The target is the addiction module toxin RelE from Candidatus Woesearchaeota.

Target sequence: MVYFTDIQPTEHYLKEHEKDVTWDKVVEIIFTTKDPRKKGNRFEIEKHGYYVLFEIKNKVLYVINAKKL

Starting binder: NLNRRIRVEMELRGKTYELFIFIFASSKEVLYVMVEDEKGNVAVFVVKASLLGRPASEMSDKEVGEKIIEILSSLDVKKFEEAVEEGEIITIEQ

Folding the sequences together gives this model.
């Protein structure tokens, strides 16, 4: 499980992706995924037909992208 | 996108656990409890919101924290310790 003490959407997610994948769905996916795949300094999850991209900085998880596949 | 975060400490069998309770305004059904042990192992407990007994919005951070500690302390202690050590994701419905 990746460690974080806070979770926040980025402005990019809010502007471009929230209408496609709600914050509630993103949060559910993140908290229910044990081993997200590393992609450089970021992490990605493909689960139940959804894609979520995030990074962790100073123990804060920032959601960058979310799509329906 | 309002996040409510509550940090509490729990002691069980002489071991200390840090609890980070996440309650999202968009999520009425569950809350998420991230539990870290002294070794840095991290587990997630997905707790059915109805187990609080009242809407979280009507509870102080202290009241929510105390109720979550009560719920987690009622689990089988060995299963709780193993879940945290192995970094499991556990759903709590009862």
């Amino acid at each position: 499980m990746v460690y974080f003490t806070d979770i926040q959407p980025t402005e990019h997610y809010l502007k471009e992706h929230e209408k496609d994948v709600t914050w509630d769905k993103v949060v559910e996916i993140i908290f229910t995924t044990k081993d997200p795949r590393k992609k450089g300094n970021r992490f990605e999850i493909e689960k139940h037909g959804y894609y979520v991209l995030f990074e962790i900085k100073n123990k804060v998880l920032y959601v960058i992208n979310a799509k329906k596949l | 996108n309002l996040n409510r975060r509550i940090r509490v400490e729990m002691e069980l069998r002489g071991k200390t656990y840090e609890l980070f309770i996440f309650i999202f305004a968009s999520s009425k059904e569950v809350l998420y409890v991230m539990v870290e042990d002294e070794k840095g192992n991290v587990a997630v407990f997905v707790v059915k919101a109805s187990l609080l007994g009242r809407p979280a919005s009507e509870m102080s951070d202290k009241e929510v924290g105390e109720k979550i500690i009560e719920i987690l302390s009622s689990l089988d202690v060995k299963k709780f310790e193993e879940a945290v050590e192995e970094g499991e994701i556990i759903t709590i419905e009862q």

Every structure and every effect on binding described here comes from computer prediction, not from measurement.

## Mutant 1

What do F22L, M34Q, E36I and G87E do to the starting binder?

Result: The mutant ranks far worse. On the binder's second strand, F22 lies against target F4, T5 and F31, whereas leucine reaches only F31. On the third strand, polar Q34 only grazes target F4, which methionine covers. I36 keeps target Y3, and loop residue E87 meets target M1. Thinner cover of the aromatic patch may be the cost.

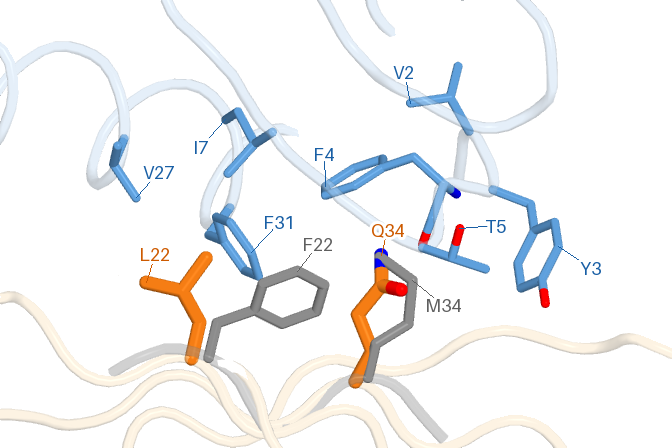
F22L and M34Q near target F4, T5 and F31, with old side chains gray, new ones orange and target residues blue. Throughout, dashed lines are the polar contacts of just the one model drawn; a bond that most other predictions lack is treated as absent in the text.

## Mutant 2

How does the starting binder take F20Y, F24L, S26A and V44I?

Result: It is predicted to bind much worse. In a binder loop, F24 spans target I7, V27 and F31, but leucine retains only V27. Y20 and I44 keep their predecessors' contacts, and A26 settles against target D24. No single change can be blamed.

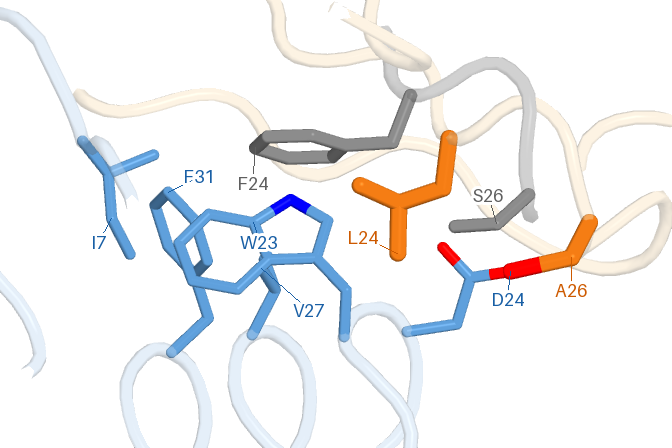
F24L and S26A beside target I7, D24, V27 and F31.

## Mutant 3

What follows from R5K, M34W, E36R and V46G?

Result: The modelled interaction gets much weaker. Binder K5 keeps arginine's hydrogen bond to the target T5 backbone but leaves D6, and G46 gives up a faint touch on target T32. R36 still meets target Y3, while W34 extends from target F4 to Y3 and F31. Broader contact need not mean better fit.

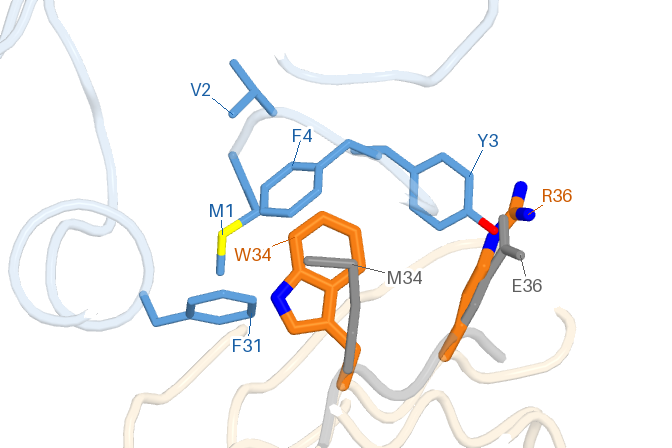
M34W and E36R near target Y3, F4 and F31.

## Mutant 4

What about F22H, F24W, E88Q and I89A?

Result: This mutant comes out far behind in the prediction. It has no reliable bound arrangement, so new contacts cannot be read. It alters both binder phenylalanines that meet target F31 and trims I89 from target T32, T33 and K34, plausibly disturbing too much nonpolar contact at once.

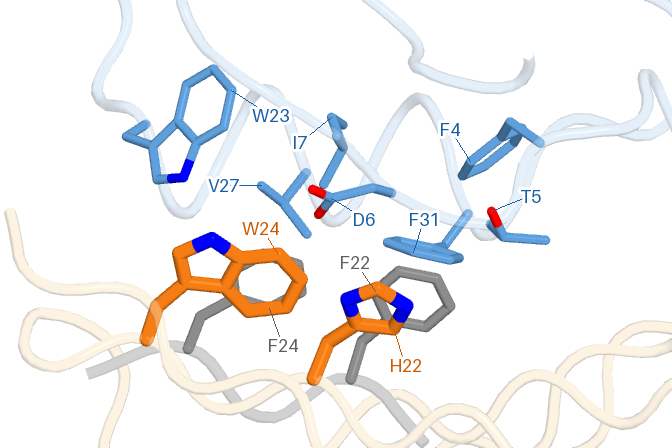
F24W and F22H with target F4, I7, V27 and F31.

## Mutant 5

What does R5V do alone, on the binder's first strand?

Result: It is predicted to be beneficial, and this mutant becomes the current lead. Arginine hydrogen-bonds to the target T5 backbone and rests against D6, while valine only brushes them. The contacts do not explain the gain, though a compact, branched side chain generally suits a strand.

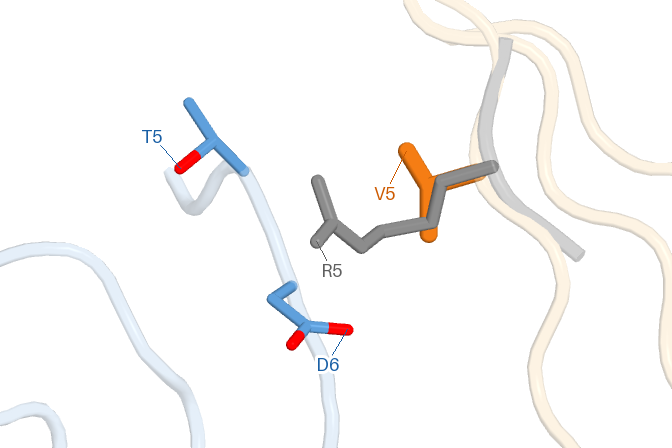
R5V next to target T5 and D6.

## Mutant 6

How does the current lead respond to M34R?

Result: It ranks far worse. Binder M34 lies against target Y3 and F4. Arginine trades Y3 for F31 and a hydrogen bond to the target V2 backbone, while binder V44 loses target F31. The new bond probably cannot pay for placing a charge among aromatic rings.

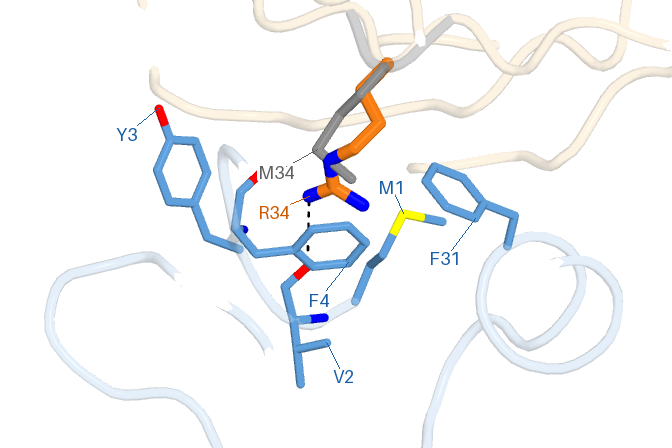
M34R among target V2, Y3, F4 and F31.

## Mutant 7

What happens with L2S, F24I, V44A and I89V?

Result: The modelled interaction gets stronger, and all four changes pass into the current lead. Binder position 2 has no steady target contact either way. The other smaller side chains touch less: I24 keeps only target V27, A44 only M1, and V89 only T32.

Elsewhere, binder N3 gains a hydrogen bond to target D6, binder F20 reaches target Y3, and binder Y32 reaches target E28. Reduced bulk may let the binder seat differently, but the credit belongs to the set.

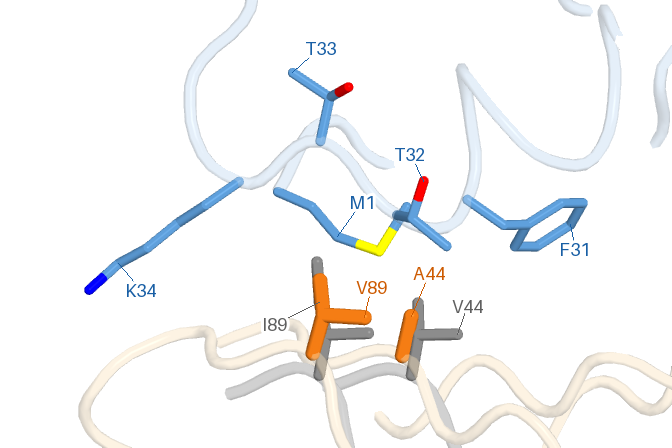
I89V and V44A near target M1, F31, T32, T33 and K34.

## Mutant 8

What is the effect of G87D, in the loop before the binder's fifth strand?

Result: It is predicted to be deleterious. Glycine and aspartate both just skim target M1 and K34, and no salt bridge to the lysine appears. The contacts leave the loss unexplained; the loop may prefer glycine's backbone freedom.

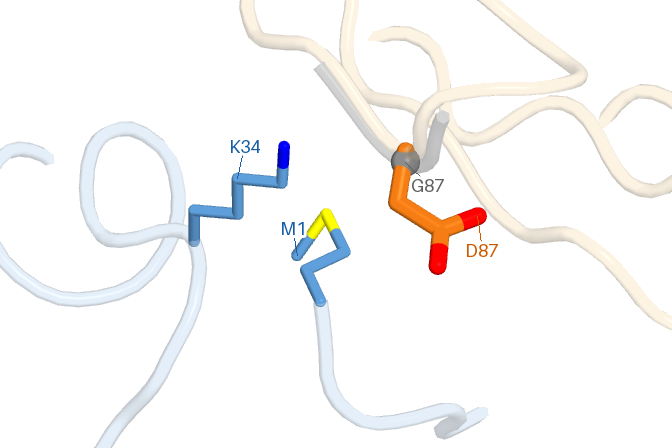
G87D beside target M1 and K34.

## Mutant 9

How do N1V, N3R, Y32S and A44L fare together?

Result: The mutant ranks far worse, with no dependable placement on the target. In the current lead, binder N3 hydrogen-bonds to target D6 and the I7 backbone, and binder Y32 covers target V27, E28 and F31. Losing either could matter, as could added bulk beside target M1.

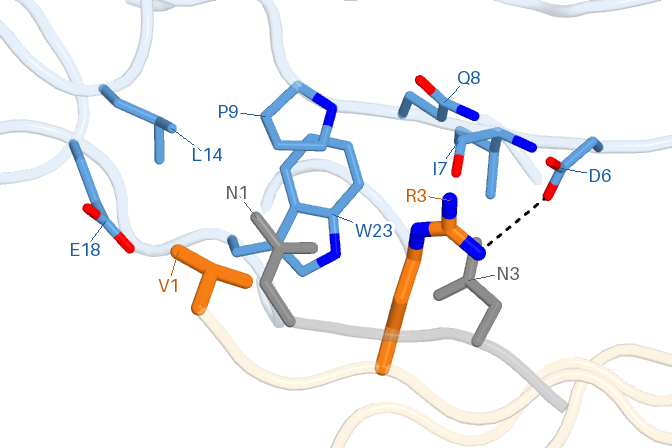
N3R and N1V near target D6, I7 and Q8.

## Mutant 10

What does Y32V do by itself?

Result: The mutant is predicted to bind much worse. Again no convincing complex emerges. Tyrosine reaches from the binder's third strand to V27, E28 and F31 on the target's helix, and valine is probably too short to cover that surface.

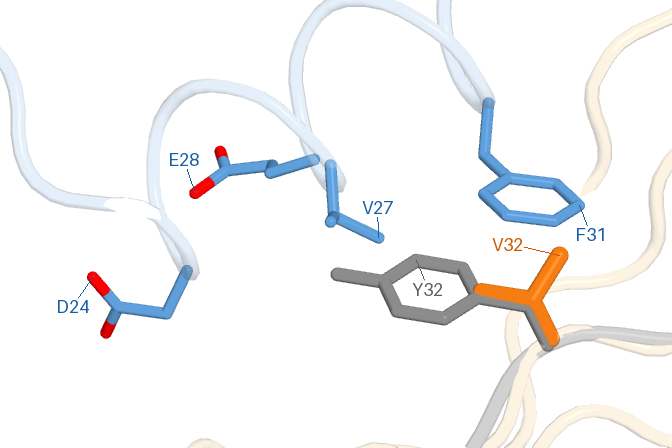
Y32V, laid onto the earlier design's pose, facing target V27, E28 and F31.

## Mutant 11

Where do V5R, S27N, V89I and I90K leave the design?

Result: It comes out far behind in the prediction. Binder R5 forms a salt bridge with target D6, N27 meets target D24, and I89 spreads across target F31 to K34, while K90 has no steady contact. However, binder N3 loses its bond to target D6, and binder F20 and M34 lose target Y3. Those losses may outweigh the additions.

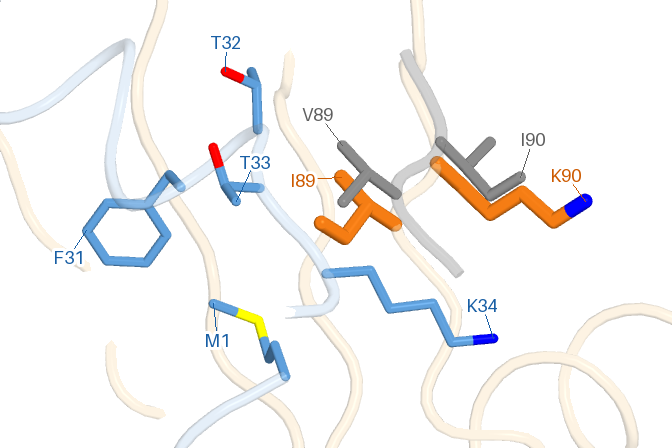
V89I and I90K near target F31, T32, T33 and K34.

## Mutant 12

What comes of F20A, I24T, E36Q and V42N?

Result: The modelled interaction weakens sharply. Binder A20 loses the ring's contact with target Y3 and T5, and T24 only grazes target V27. Q36 still meets target Y3. N42, on the fourth strand, hydrogen-bonds to the target M1 backbone, but valine's backbone-to-backbone bond is no longer seen. Reduced nonpolar cover is a likely contributor.

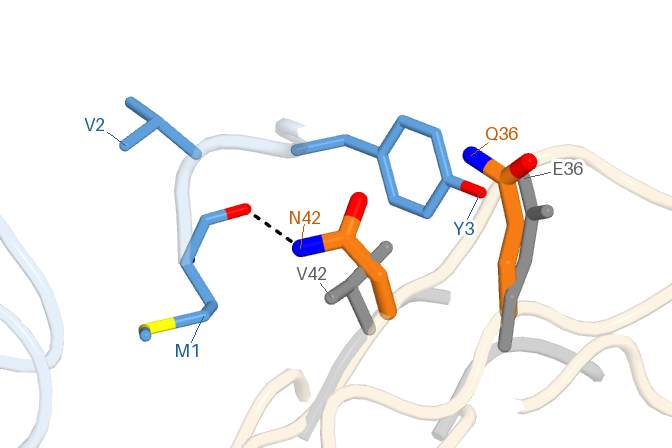
V42N and E36Q beside target M1, V2 and Y3.

## Mutant 13

How does V5H compare with the current lead?

Result: It ranks far worse. Histidine gains a hydrogen bond to target D6, but binder N3 loses its own. Binder E36 also leaves target Y3, and V42 loses its backbone bond to target M1. As with arginine, a larger polar residue here may compete with N3 and shift the binder.

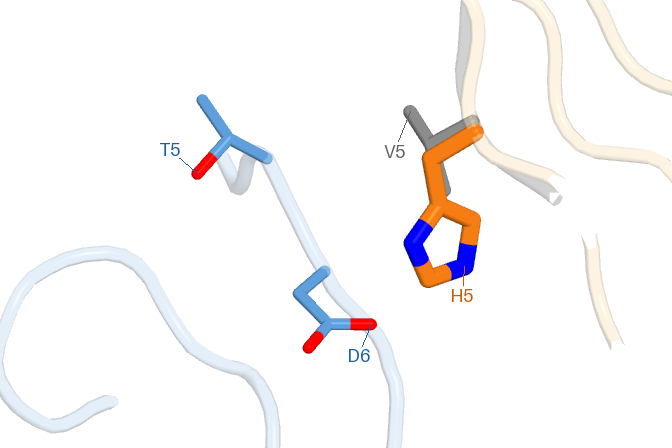
V5H next to target T5 and D6.

## Mutant 14

What does F22N do?

Result: It is predicted to be strongly deleterious. The binder's ring spans target F4, T5, D6 and F31, whereas asparagine keeps only F31. Binder F20 and M34 also lose target Y3, and V42 its backbone bond to target M1. The ring seems to hold neighbouring contacts in place.

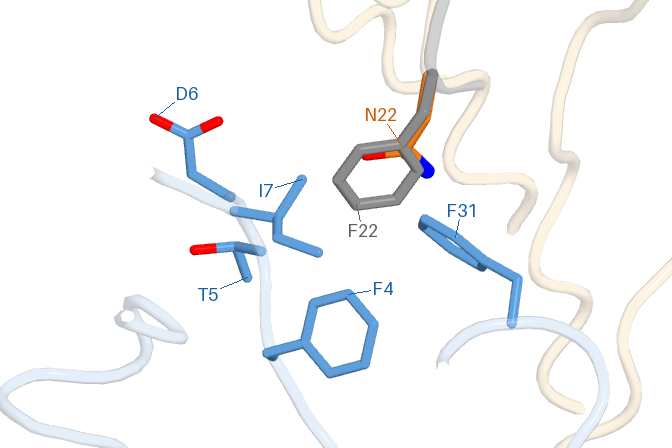
F22N among target F4, T5, D6 and F31.

## Mutant 15

What happens when Y32F removes just a hydroxyl?

Result: The mutant is predicted to bind worse. Phenylalanine still covers target V27, E28 and F31, though binder V42 loses its side-chain contact with target M1. The smaller penalty than with valine suggests the ring does most of the work. The contacts show no clear role for the hydroxyl.

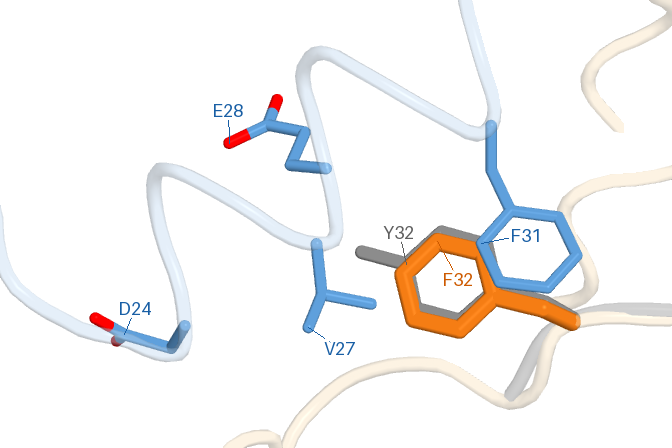
Y32F facing target V27, E28 and F31.

## Mutant 16

What is the effect of E36V, on the binder's third strand?

Result: It comes out ahead in the prediction and becomes the current lead. Both side chains rest on target Y3. Valine may offer that ring a compact, uncharged surface while favoring the strand. Isoleucine here was tested only alongside other changes, so its own effect is unknown.

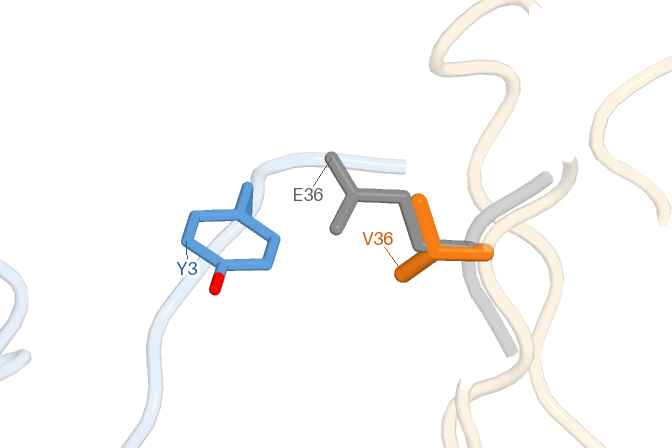
E36V against target Y3.

## What the target wants

The best design overall carries L2S, R5V, F24I, E36V, V44A and I89V. It ranks far better than the start, and its interface is predicted with confidence.

Final binder: NSNRVIRVEMELRGKTYELFIFIIASSKEVLYVMVVDEKGNVAAFVVKASLLGRPASEMSDKEVGEKIIEILSSLDVKKFEEAVEEGEVITIEQ

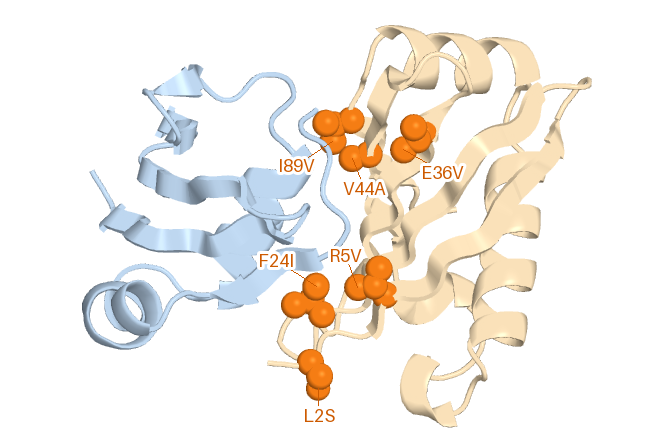
The whole final complex, with the target pale blue, the binder pale orange and side chains that differ from the start as orange spheres.

The predictions favor aromatic anchors on the binder's strands: phenylalanine at 22 against target F4, T5 and F31, and tyrosine at 32 against target V27, E28 and F31. Around target M1, Y3 and F4, they favor uncharged, nonpolar cover from binder M34 and V36, supported by F20 and V42. Valine is preferred at binder position 5, and the smaller I24, A44 and V89 are favored as a group, together with S2.

Polar contacts lie at the edges of the modelled interface. Binder N1 and N3 hydrogen-bond along target D6 to Q8, the V42 backbone pairs with target M1, and binder E86 and E88 engage target K34.

The predictions argue against shrinking the rings at binder positions 22 and 32, dropping the Y32 hydroxyl, or placing arginine at 34 or aspartate at 87. They also disfavor larger polar residues at 5, where a new bond to target D6 comes with the loss of existing contacts.